# Reshaping a nanobody against an RloB family protein

A tryptophan lies among the glutamates and arginines of a largely helical patch on the RloB family protein of Gordonibacter urolithinfaciens. That patch is the target of the nanobody followed here. The structures and every effect on binding come from computer prediction, with none measured at the bench.

The target, which may be one domain of the full protein: MIKPKLHLIVSEGTKTELQYFQAFADEVNRRFSGEGRRAADRIRFRVKGVGDNTLAVFEEARRLAREWERETGMPPSHVWVVYDKDDFPDERFDEVERLCRCEQDGETAYHALWSNQCVELWFLLHFENLQSDISRNDYCGKLGDCMRQRGLGDRYRKNDPLLFEKLFPLRIEAMRNAERLMARREEGLPPSKCAPGTKVYELFSELEWCFC

The starting nanobody: EVQLLESGGGLVQAGDSLRLSCAASGRTLRLKAMGWFRQAPGKEREFVAAINRITGVTYYADSVKGRFTISRDNAKNTVYLQMNSLKPEDTAIYYCAAAPSVLPPRRSNPSSYNYWGQGTQVTVSS

The predicted pose of the binder on its target:
């Protein structure tokens, strides 16, 4: 008997960030976690927020993964840790990726899905091939301009429950733009030295087969 | 279960071109990365090129950049390696590789690929 592959998303982020990833998870769960799917294709997502405490996000991800293992009888295959650089110290931001790499020796793959400076970079990459860092304060305005030009609303709002829906048709462009941005990253550079940069596209790359 | 079948190898002279093909069959829906590695006698298998089948983004080893081009035909589940300006140093068995998920930092590591073809010999004489 083959059980579904379990994916856990742990987000430190704000209301919109959590809503966005919950909508992603809901769409995957709707398509692929139910009975009647081929066993090899079954997956199930769970999303958890850990508040605005980046310093605890990895440890909370481990705790939540073990909690879910107790509920299901098996560990998650993937844990996606989503977090932003913002104003946090470089050392603390960089440590999360190192911890995720070190934890990879079990049945669970931990993925550090950081954004430098913020997840709005990932949203903006749906519209633009951004290659130069911009001020964190400029993302929301630039994103609003892009969304307005596409008829997706008059501005970007941090509590937009439809953000996933609005951006979803543009996800291939976003993945391409993020992949090219990240391919410029010099090997060995810590995440704090990689602005602009985002690894959120890795989640979408892993799950794109679900949407075909 | 994925099977990879390479073709297009052969014996050519330095300066010539060759085009390798790799056709994937079986459960190919989840394949995201495909690429080429090569192995000369007595040497370790080395990265040549890879392509993300979803985004179309390509990657090349420095030794082949500008001379080799990887491309895809997703309708046929096939990738191609166009090899121009061949040198005797390019002589090797070329292996097709594929993976359900290949992240950029690990694309050149053979352990990142789950499926491998049997290889096709490319020999470049001076």
């Amino acid at each position: 008997m083959i059980k579904p592959k379990l994916h856990l998303i742990v987000s430190e982020g704000t209301k919109t960030e959590l809503q966005y990833f919950q909508a992603f998870a809901d769409e995957v769960n709707r398509r692929f976690s139910g009975e009647g799917r081929r066993a090899a294709d079954r997956i199930r997502f769970r999303v958890k927020g850990v508040g605005d405490n980046t310093l605890a996000v990895f440890e909370e991800a481990r705790r939540l993964a073990r909690e879910w293992e107790r509920e299901t009888g098996m560990p998650p295959s993937h844990v996606w840790v989503v977090y932003d650089k913002d104003d946090f110290p470089d050392e603390r931001f960089d440590e999360v990726e190192r911890l995720c790499r070190c934890e990879q020796d079990g049945e669970t793959a931990y993925h550090a899905l950081w954004s430098n400076q913020c997840v709005e970079l990932w949203f903006l990459l749906h519209f633009e091939n951004l290659q130069s860092d911009i001020s964190r304060n400029d993302y929301c305005g630039k994103l609003g301009d892009c969304m307005r030009q596409r008829g997706l609303g008059d501005r970007y709002r941090k509590n937009d429950p439809l953000l996933f829906e609005k951006l979803f048709p543009l996800r291939i462009e976003a993945m391409r733009n993020a992949e090219r941005l990240m391919a410029r990253r010099e090997e060995g550079l810590p995440p704090s030295k990689c602005a602009p940069g985002t690894k959120v596209y890795e989640l979408f790359s892993e799950l794109e087969w679900c949407f075909c | 279960e994925v099977q990879l079948l390479e073709s297009g190898g052969g014996l050519v002279q330095a300066g010539d071109s060759l085009r390798l093909s790799c056709a994937a069959s079986g459960r190919t829906l989840r394949l995201k990365a495909m690429g080429w590695f090569r192995q000369a006698p007595g040497k370790e298998r080395e990265f040549v090129a890879a392509i993300n089948r979803i985004t179309g983004v390509t990657y090349y080893a420095d030794s082949v950049k500008g001379r080799f081009t990887i491309s895809r035909d997703n309708a046929k589940n096939t990738v191609y390696l166009q090899m121009n300006s061949l040198k005797p140093e390019d002589t090797a068995i070329y292996y097709c590789a594929a993976a359900p998920s290949v992240l950029p930092p690990r694309r050149s590591n053979p352990s990142s690929y789950n499926y491998w073809g049997q290889g096709t010999q490319v020999t470049v004489s001076s």

Residues are numbered sequentially along each chain, without an antibody numbering scheme. Each trial mutates the working design, the best so far, and is compared with it.

Trial 1. Leu103Pro alters a CDR3 leucine that rests against the target's Glu202. Predicted binding is essentially unchanged, and the working design keeps leucine. Proline finds no lasting partner, and the binder's Lys32 stops packing on target Glu206, so these contacts seem to count for little at this stage.

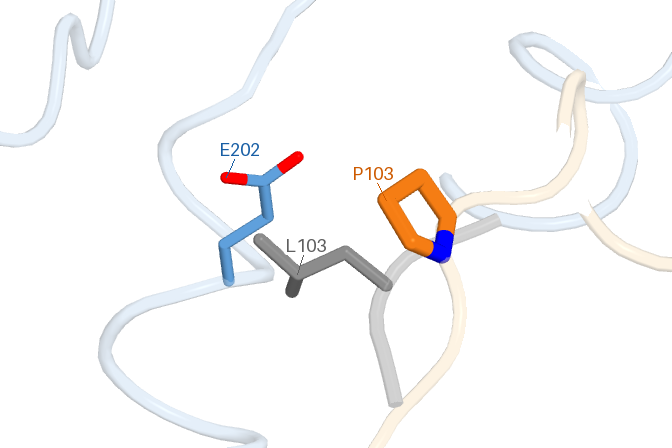
Leu103Pro beside Glu202, with the old side chain gray, the new one orange and the target blue. In every panel, a dashed line is a polar contact in that particular model; the text counts only contacts that most of the models share.

Trial 2. Lys32His replaces a CDR1 lysine lying against the target's Ser205 and Glu206. The calculation has no real preference, so lysine stays. Histidine only grazes Ser205, which suggests that a full positive charge is not essential here despite the nearby acid.

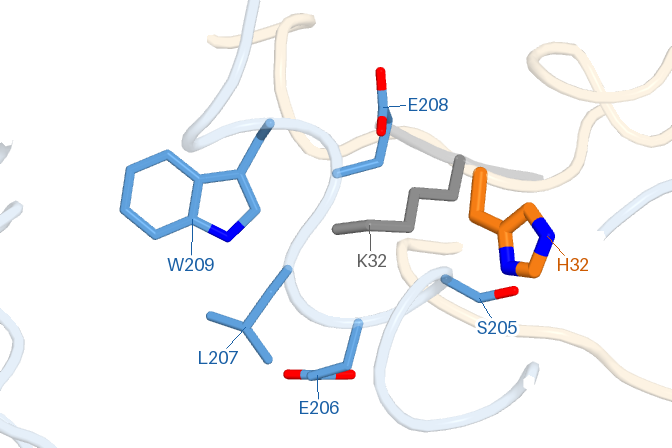
Lys32His with target residues Ser205, Glu206 and Trp209.

Trial 3. Arg27Tyr/Arg30Met removes two CDR1 arginines, the first close to the like charge of target Arg38 and the second packed on target Trp209. Predicted affinity falls, and both mutations are dropped. The variant has no reliable pose. Losing a cation beside the tryptophan ring could be costly, but the two changes cannot be separated.

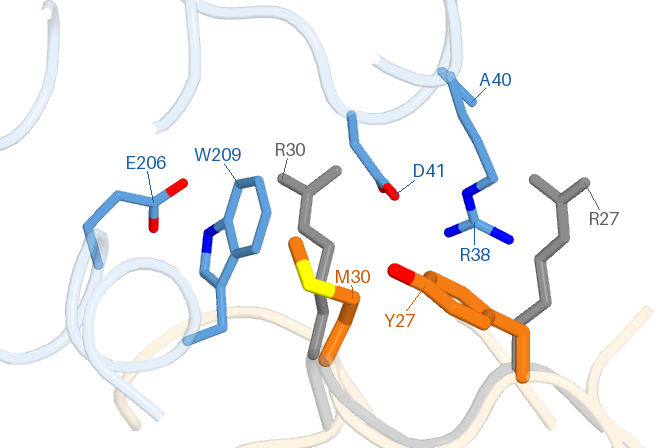
Arg27Tyr/Arg30Met laid onto the earlier design's pose, with Arg38, Asp41 and Trp209 of the target.

Trial 4. Asn52Ile/Tyr59His changes two CDR2 residues that each touch and hydrogen-bond to the target's Glu179. The pair is strongly disfavored by the calculation and discarded. No dependable pose emerges. One possible reason is that isoleucine puts hydrocarbon where the carboxylate had an amide to bond with, though histidine may share the blame.

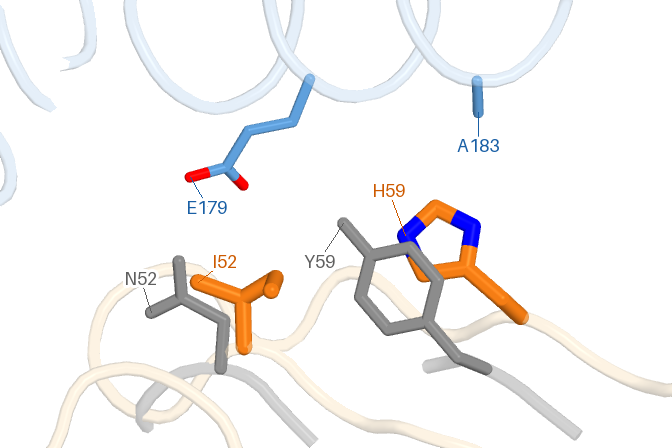
Asn52Ile/Tyr59His near target Glu179 and Ala183.

Trial 5. Lys32Leu/Ile54Arg swaps the lysine by target Ser205 and Glu206, along with a CDR2 isoleucine packed against target Met175 and Glu208. Predicted binding is reduced, and neither is kept. The model cannot place this variant with confidence. A long, charged arginine may fit poorly against methionine, although the leucine's effect is unknown.

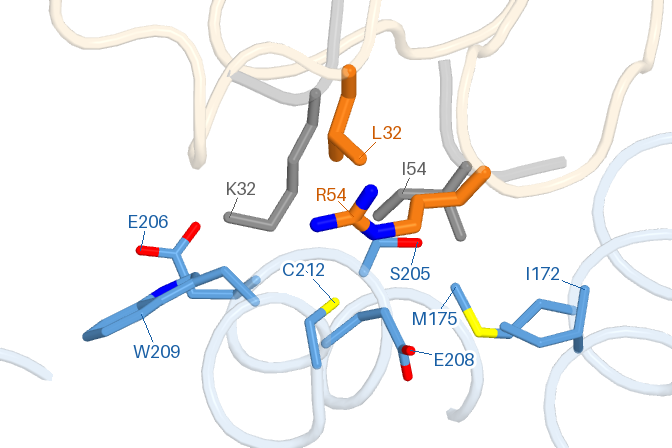
Lys32Leu/Ile54Arg with the target's Met175, Ser205, Glu206 and Glu208.

Trial 6. Arg30Lys/Val57Ile makes conservative changes to the arginine on target Trp209 and to a CDR2 valine on target Glu179 and Arg180. Predicted affinity rises, and both enter the working design. Lys30 remains on the tryptophan, while Ile57 keeps valine's partners and also reaches target Arg176. The binder's Tyr59 no longer packs on Glu179. Isoleucine's extra carbon plausibly covers more of the hydrocarbon stems of these charged residues, but either mutation could account for the gain.

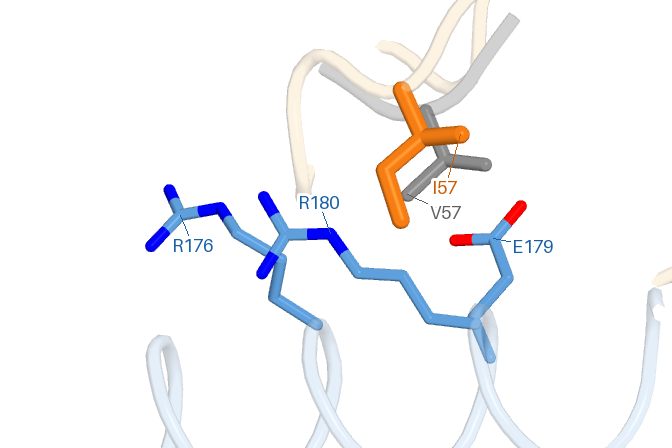
Val57Ile with target Arg176, Glu179 and Arg180.

Trial 7. Ala33Ile enlarges a CDR1 residue that has no persistent contact with the target. The calculation favors it, and it is carried forward. Isoleucine has no lasting target contact either, so the contacts do not explain the result. It may help support the binding loops.

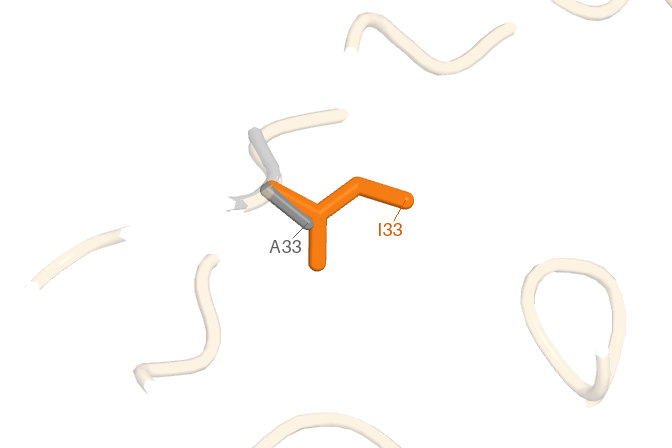
Ala33Ile, with no target residue near enough to draw.

Trial 8. Pro100Leu replaces a CDR3 proline that makes no consistent contact with the target. Predicted binding is improved, and leucine joins the working design. It merely brushes target Glu206, but other binder residues shift. Lys30 forms a salt bridge with Asp41, Arg27 packs on Arg38, and Ile54 meets Ser205 as Lys32 leaves it. The benefit is probably indirect, perhaps because the loops settle differently without proline's rigid ring.

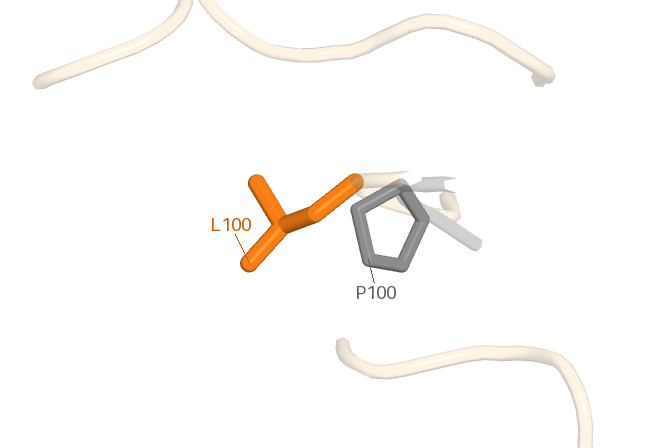
Pro100Leu, with no target residue within drawing range.

Trial 9. Arg27Tyr/Ile54Leu acts on an arginine that now forms a salt bridge with target Asp41 while pressing against target Arg38, and on the isoleucine touching target Met175, Ser205 and Glu208. Predicted affinity rises, and both are adopted. Tyr27 packs on Arg38 and Asp41 and hydrogen-bonds to the aspartate, keeping a polar link without the charge repulsion. Leu54 trades Ser205 for the more hydrophobic Ile172, and the binder's Val102 gains packing on Glu206. Either mutation may be responsible. The result also casts suspicion on Arg30Met in trial 3, although the background has changed.

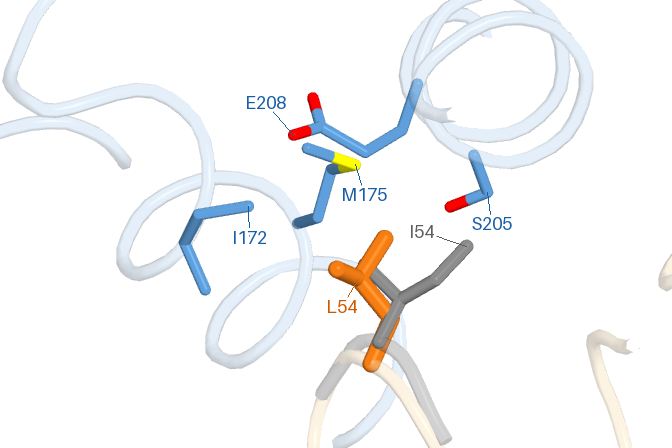
Ile54Leu among target Ile172, Met175, Ser205 and Glu208.

Trial 10. Leu29Phe puts an aromatic ring in place of the CDR1 leucine on target Trp209. Predicted binding is reduced, so leucine remains. Phenylalanine still touches the tryptophan and adds target Cys212, so the contacts give no clear reason for the loss. The rigid ring may simply fit less comfortably.

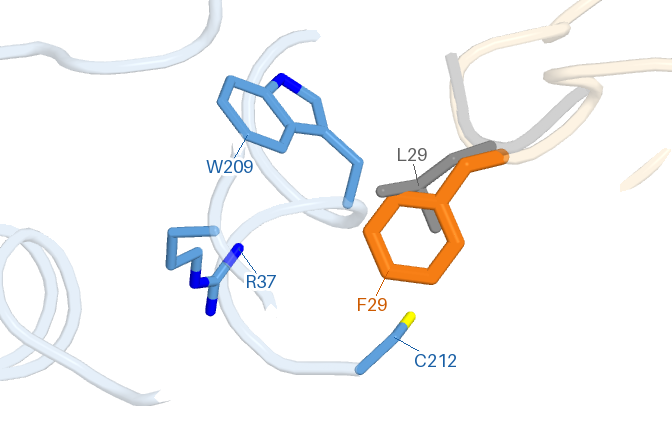
Leu29Phe with the target's Arg37, Trp209 and Cys212.

Trial 11. Ile57Gly/Leu103Arg removes the side chain covering target Arg176, Glu179 and Arg180, and changes a leucine that by now nestles against target Trp80, His111, Glu202 and Glu206. Predicted affinity falls sharply, and the pair is rejected. Gly57 scarcely reaches Glu179, and Arg103 finds no stable partner despite the nearby acids. The binder's Ser101 and Val102 lose their hydrogen bonds to Glu206, and Leu54 slips off Ile172. Lost packing in both loops is a likely cause, with each mutation's share unknown.

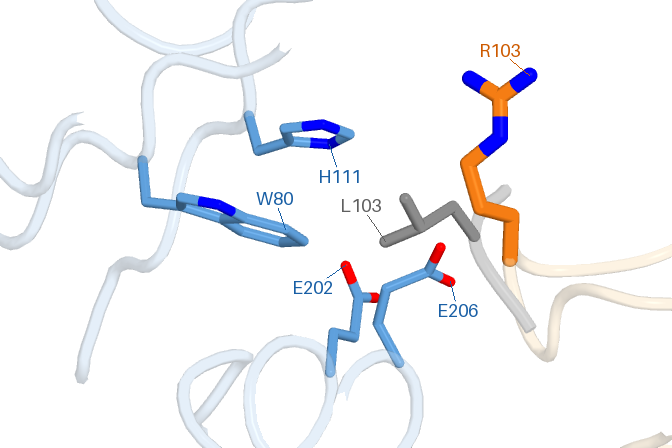
Leu103Arg with target Trp80, His111, Glu202 and Glu206.

Trial 12. Lys30Ser/Leu100Tyr shortens the lysine that spans target Asp41 and Trp209 and enlarges the leucine skimming target Glu206. The calculation strongly disfavors the combination, which is set aside. It yields no trustworthy pose. Serine cannot make the salt bridge and tyrosine may crowd CDR3, so either could contribute.

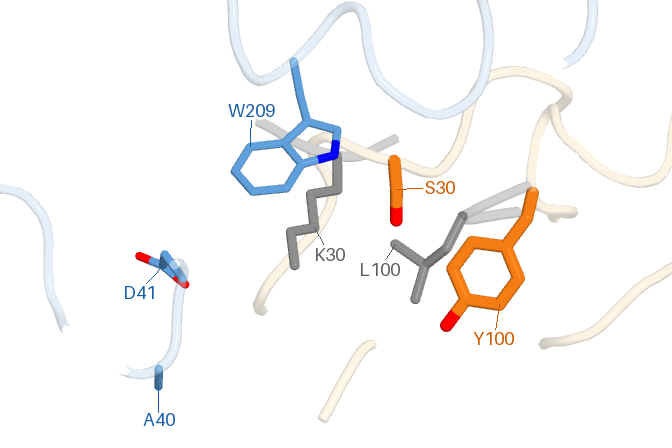
Lys30Ser/Leu100Tyr with Ala40, Asp41 and Trp209 of the target.

Trial 13. Tyr59Phe/Arg107His alters two partners of target Glu179, a hydrogen-bonding CDR2 tyrosine and a salt-bridging CDR3 arginine. Predicted binding is greatly reduced, and the working design stands. Phe59 hardly touches the glutamate, His107 has no steady contact, and the binder's Leu103 leaves Trp80 and His111. Taking both polar partners from the carboxylate at once probably matters.

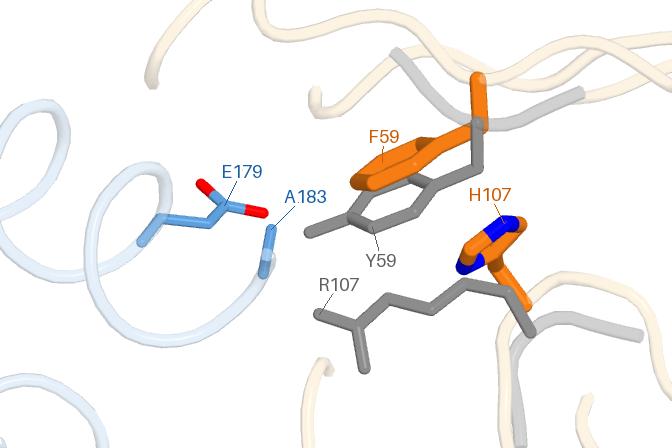
Tyr59Phe/Arg107His near target Glu179 and Ala183.

Trial 14. Tyr59Ser/Arg106Gly trims the same tyrosine on target Glu179 and a CDR3 arginine salt-bridged to target Glu187. Predicted affinity is about the same, and the mutations are not taken up. Neither new residue holds a target contact, and the binder's Leu103 loses His111. Both polar links therefore look dispensable. That points toward Arg107His as the costlier change in trial 13, though it is never tested alone.

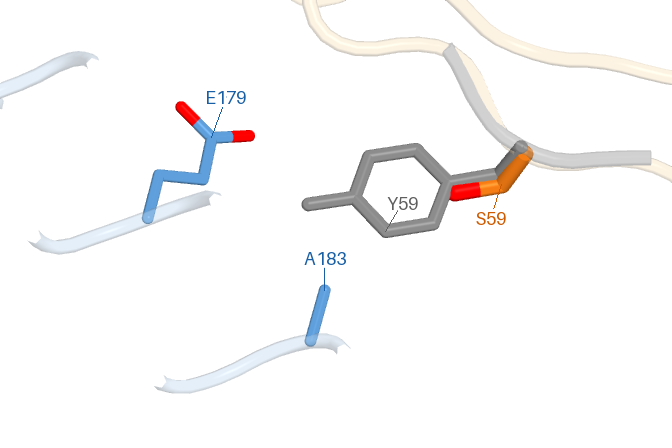
Tyr59Ser near target Glu179 and Ala183.

Trial 15. Leu54Phe enlarges the CDR2 leucine seated against target Ile172, Met175 and Glu208. It is disfavored by the calculation, and leucine is retained. Phenylalanine keeps only Glu208, apparently too bulky or flat to sit against the two hydrophobic residues. The binder's framework Arg72 moves away from the like charge of target Arg176, which evidently does not compensate.

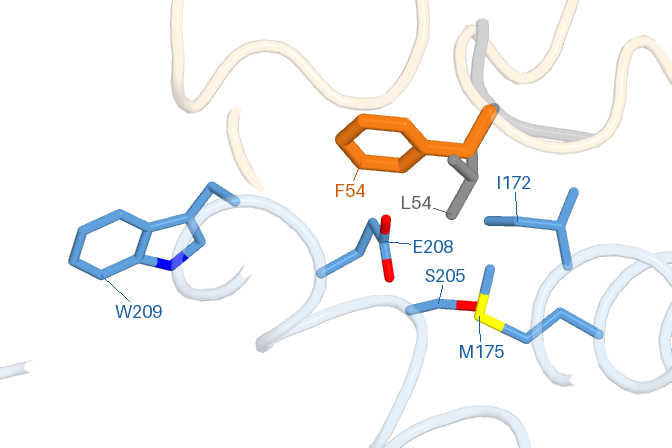
Leu54Phe with target Ile172, Met175, Glu208 and Trp209.

Trial 16. Lys30Ser, now alone, replaces the lysine that bridges to target Asp41 and lies on target Trp209. Predicted affinity falls steeply, so lysine stays. Serine holds neither partner. The binder's Tyr27 also stops packing on Asp41, and Val102 loses its backbone hydrogen bond to Glu206. A long, positive side chain seems to anchor this region, and its loss could alone explain trial 12.

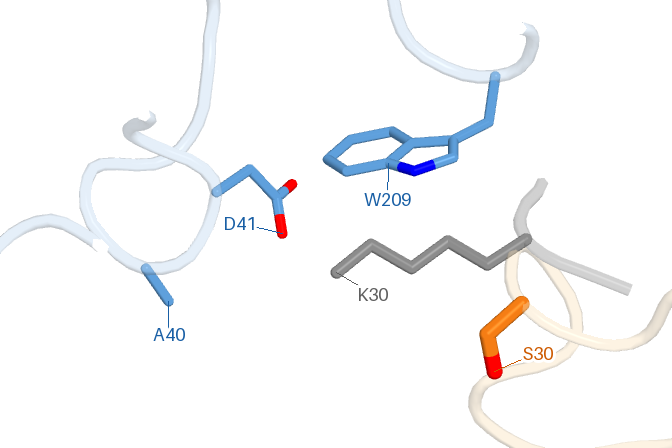
Lys30Ser with target Ala40, Asp41 and Trp209.

Trial 17. Leu100His makes a polar residue of the CDR3 leucine that lightly touches target Glu206. Predicted binding is reduced, and the mutation is left out. Histidine has no lasting target contact, while the binder's Lys30 loses its packing on Asp41 and Leu103 leaves His111. As in trial 8, this position appears to act by influencing how other residues sit.

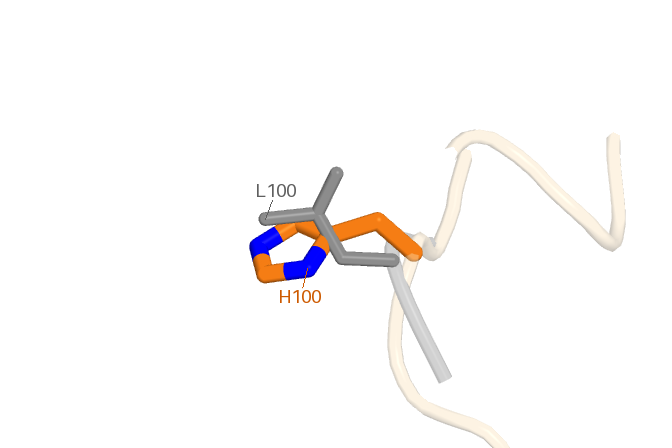
Leu100His, with no target residue close enough to show.

The best design overall comes from trial 9 and carries Arg27Tyr/Arg30Lys/Ala33Ile/Ile54Leu/Val57Ile/Pro100Leu. Its predicted binding is far better than that of the start, and its interface is modelled with confidence.

The final sequence: EVQLLESGGGLVQAGDSLRLSCAASGYTLKLKIMGWFRQAPGKEREFVAAINRLTGITYYADSVKGRFTISRDNAKNTVYLQMNSLKPEDTAIYYCAAALSVLPPRRSNPSSYNYWGQGTQVTVSS

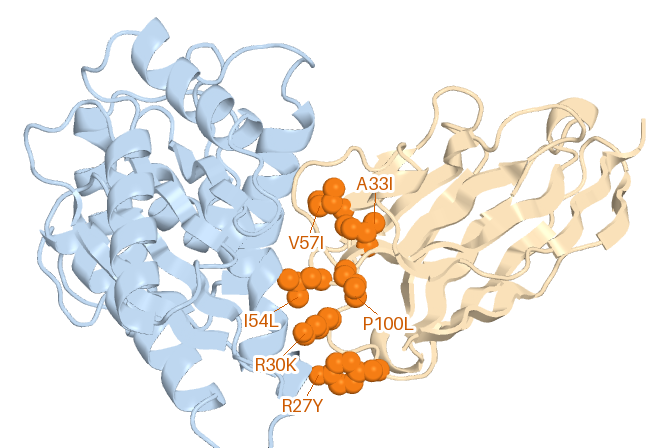
The final complex, with the target pale blue, the binder pale orange and the side chains that differ from the start as orange spheres.

The predictions favor a binder that combines a few well-placed polar groups with medium-sized aliphatic side chains. In CDR1, the clearest need is a long, positive residue at position 30, with lysine reaching both target Asp41 and Trp209. Leucine at 29 suits the tryptophan, and tyrosine at 27 suits Arg38 and Asp41.

Around target Glu179, the favored design keeps its own Asn52, Thr55 and Arg107 as polar partners, with Ile57 lying alongside, though none is tested singly. Leucine at 54 fits target Ile172 and Met175. In CDR3, Ser101 and the Val102 backbone bond to target Glu206, while Leu103 rests by target Trp80 and His111. Isoleucine at 33 and leucine at 100 are favored despite little direct contact, and the polar links from binder Tyr59 and Arg106 appear optional.

The calculations argue against serine at 30, phenylalanine at 29 or 54, histidine at 100, and stripping several partners from Glu179 together. The target's acids are no guarantee that extra positive charge helps: both variants that introduce an arginine, each alongside another mutation, lower predicted affinity.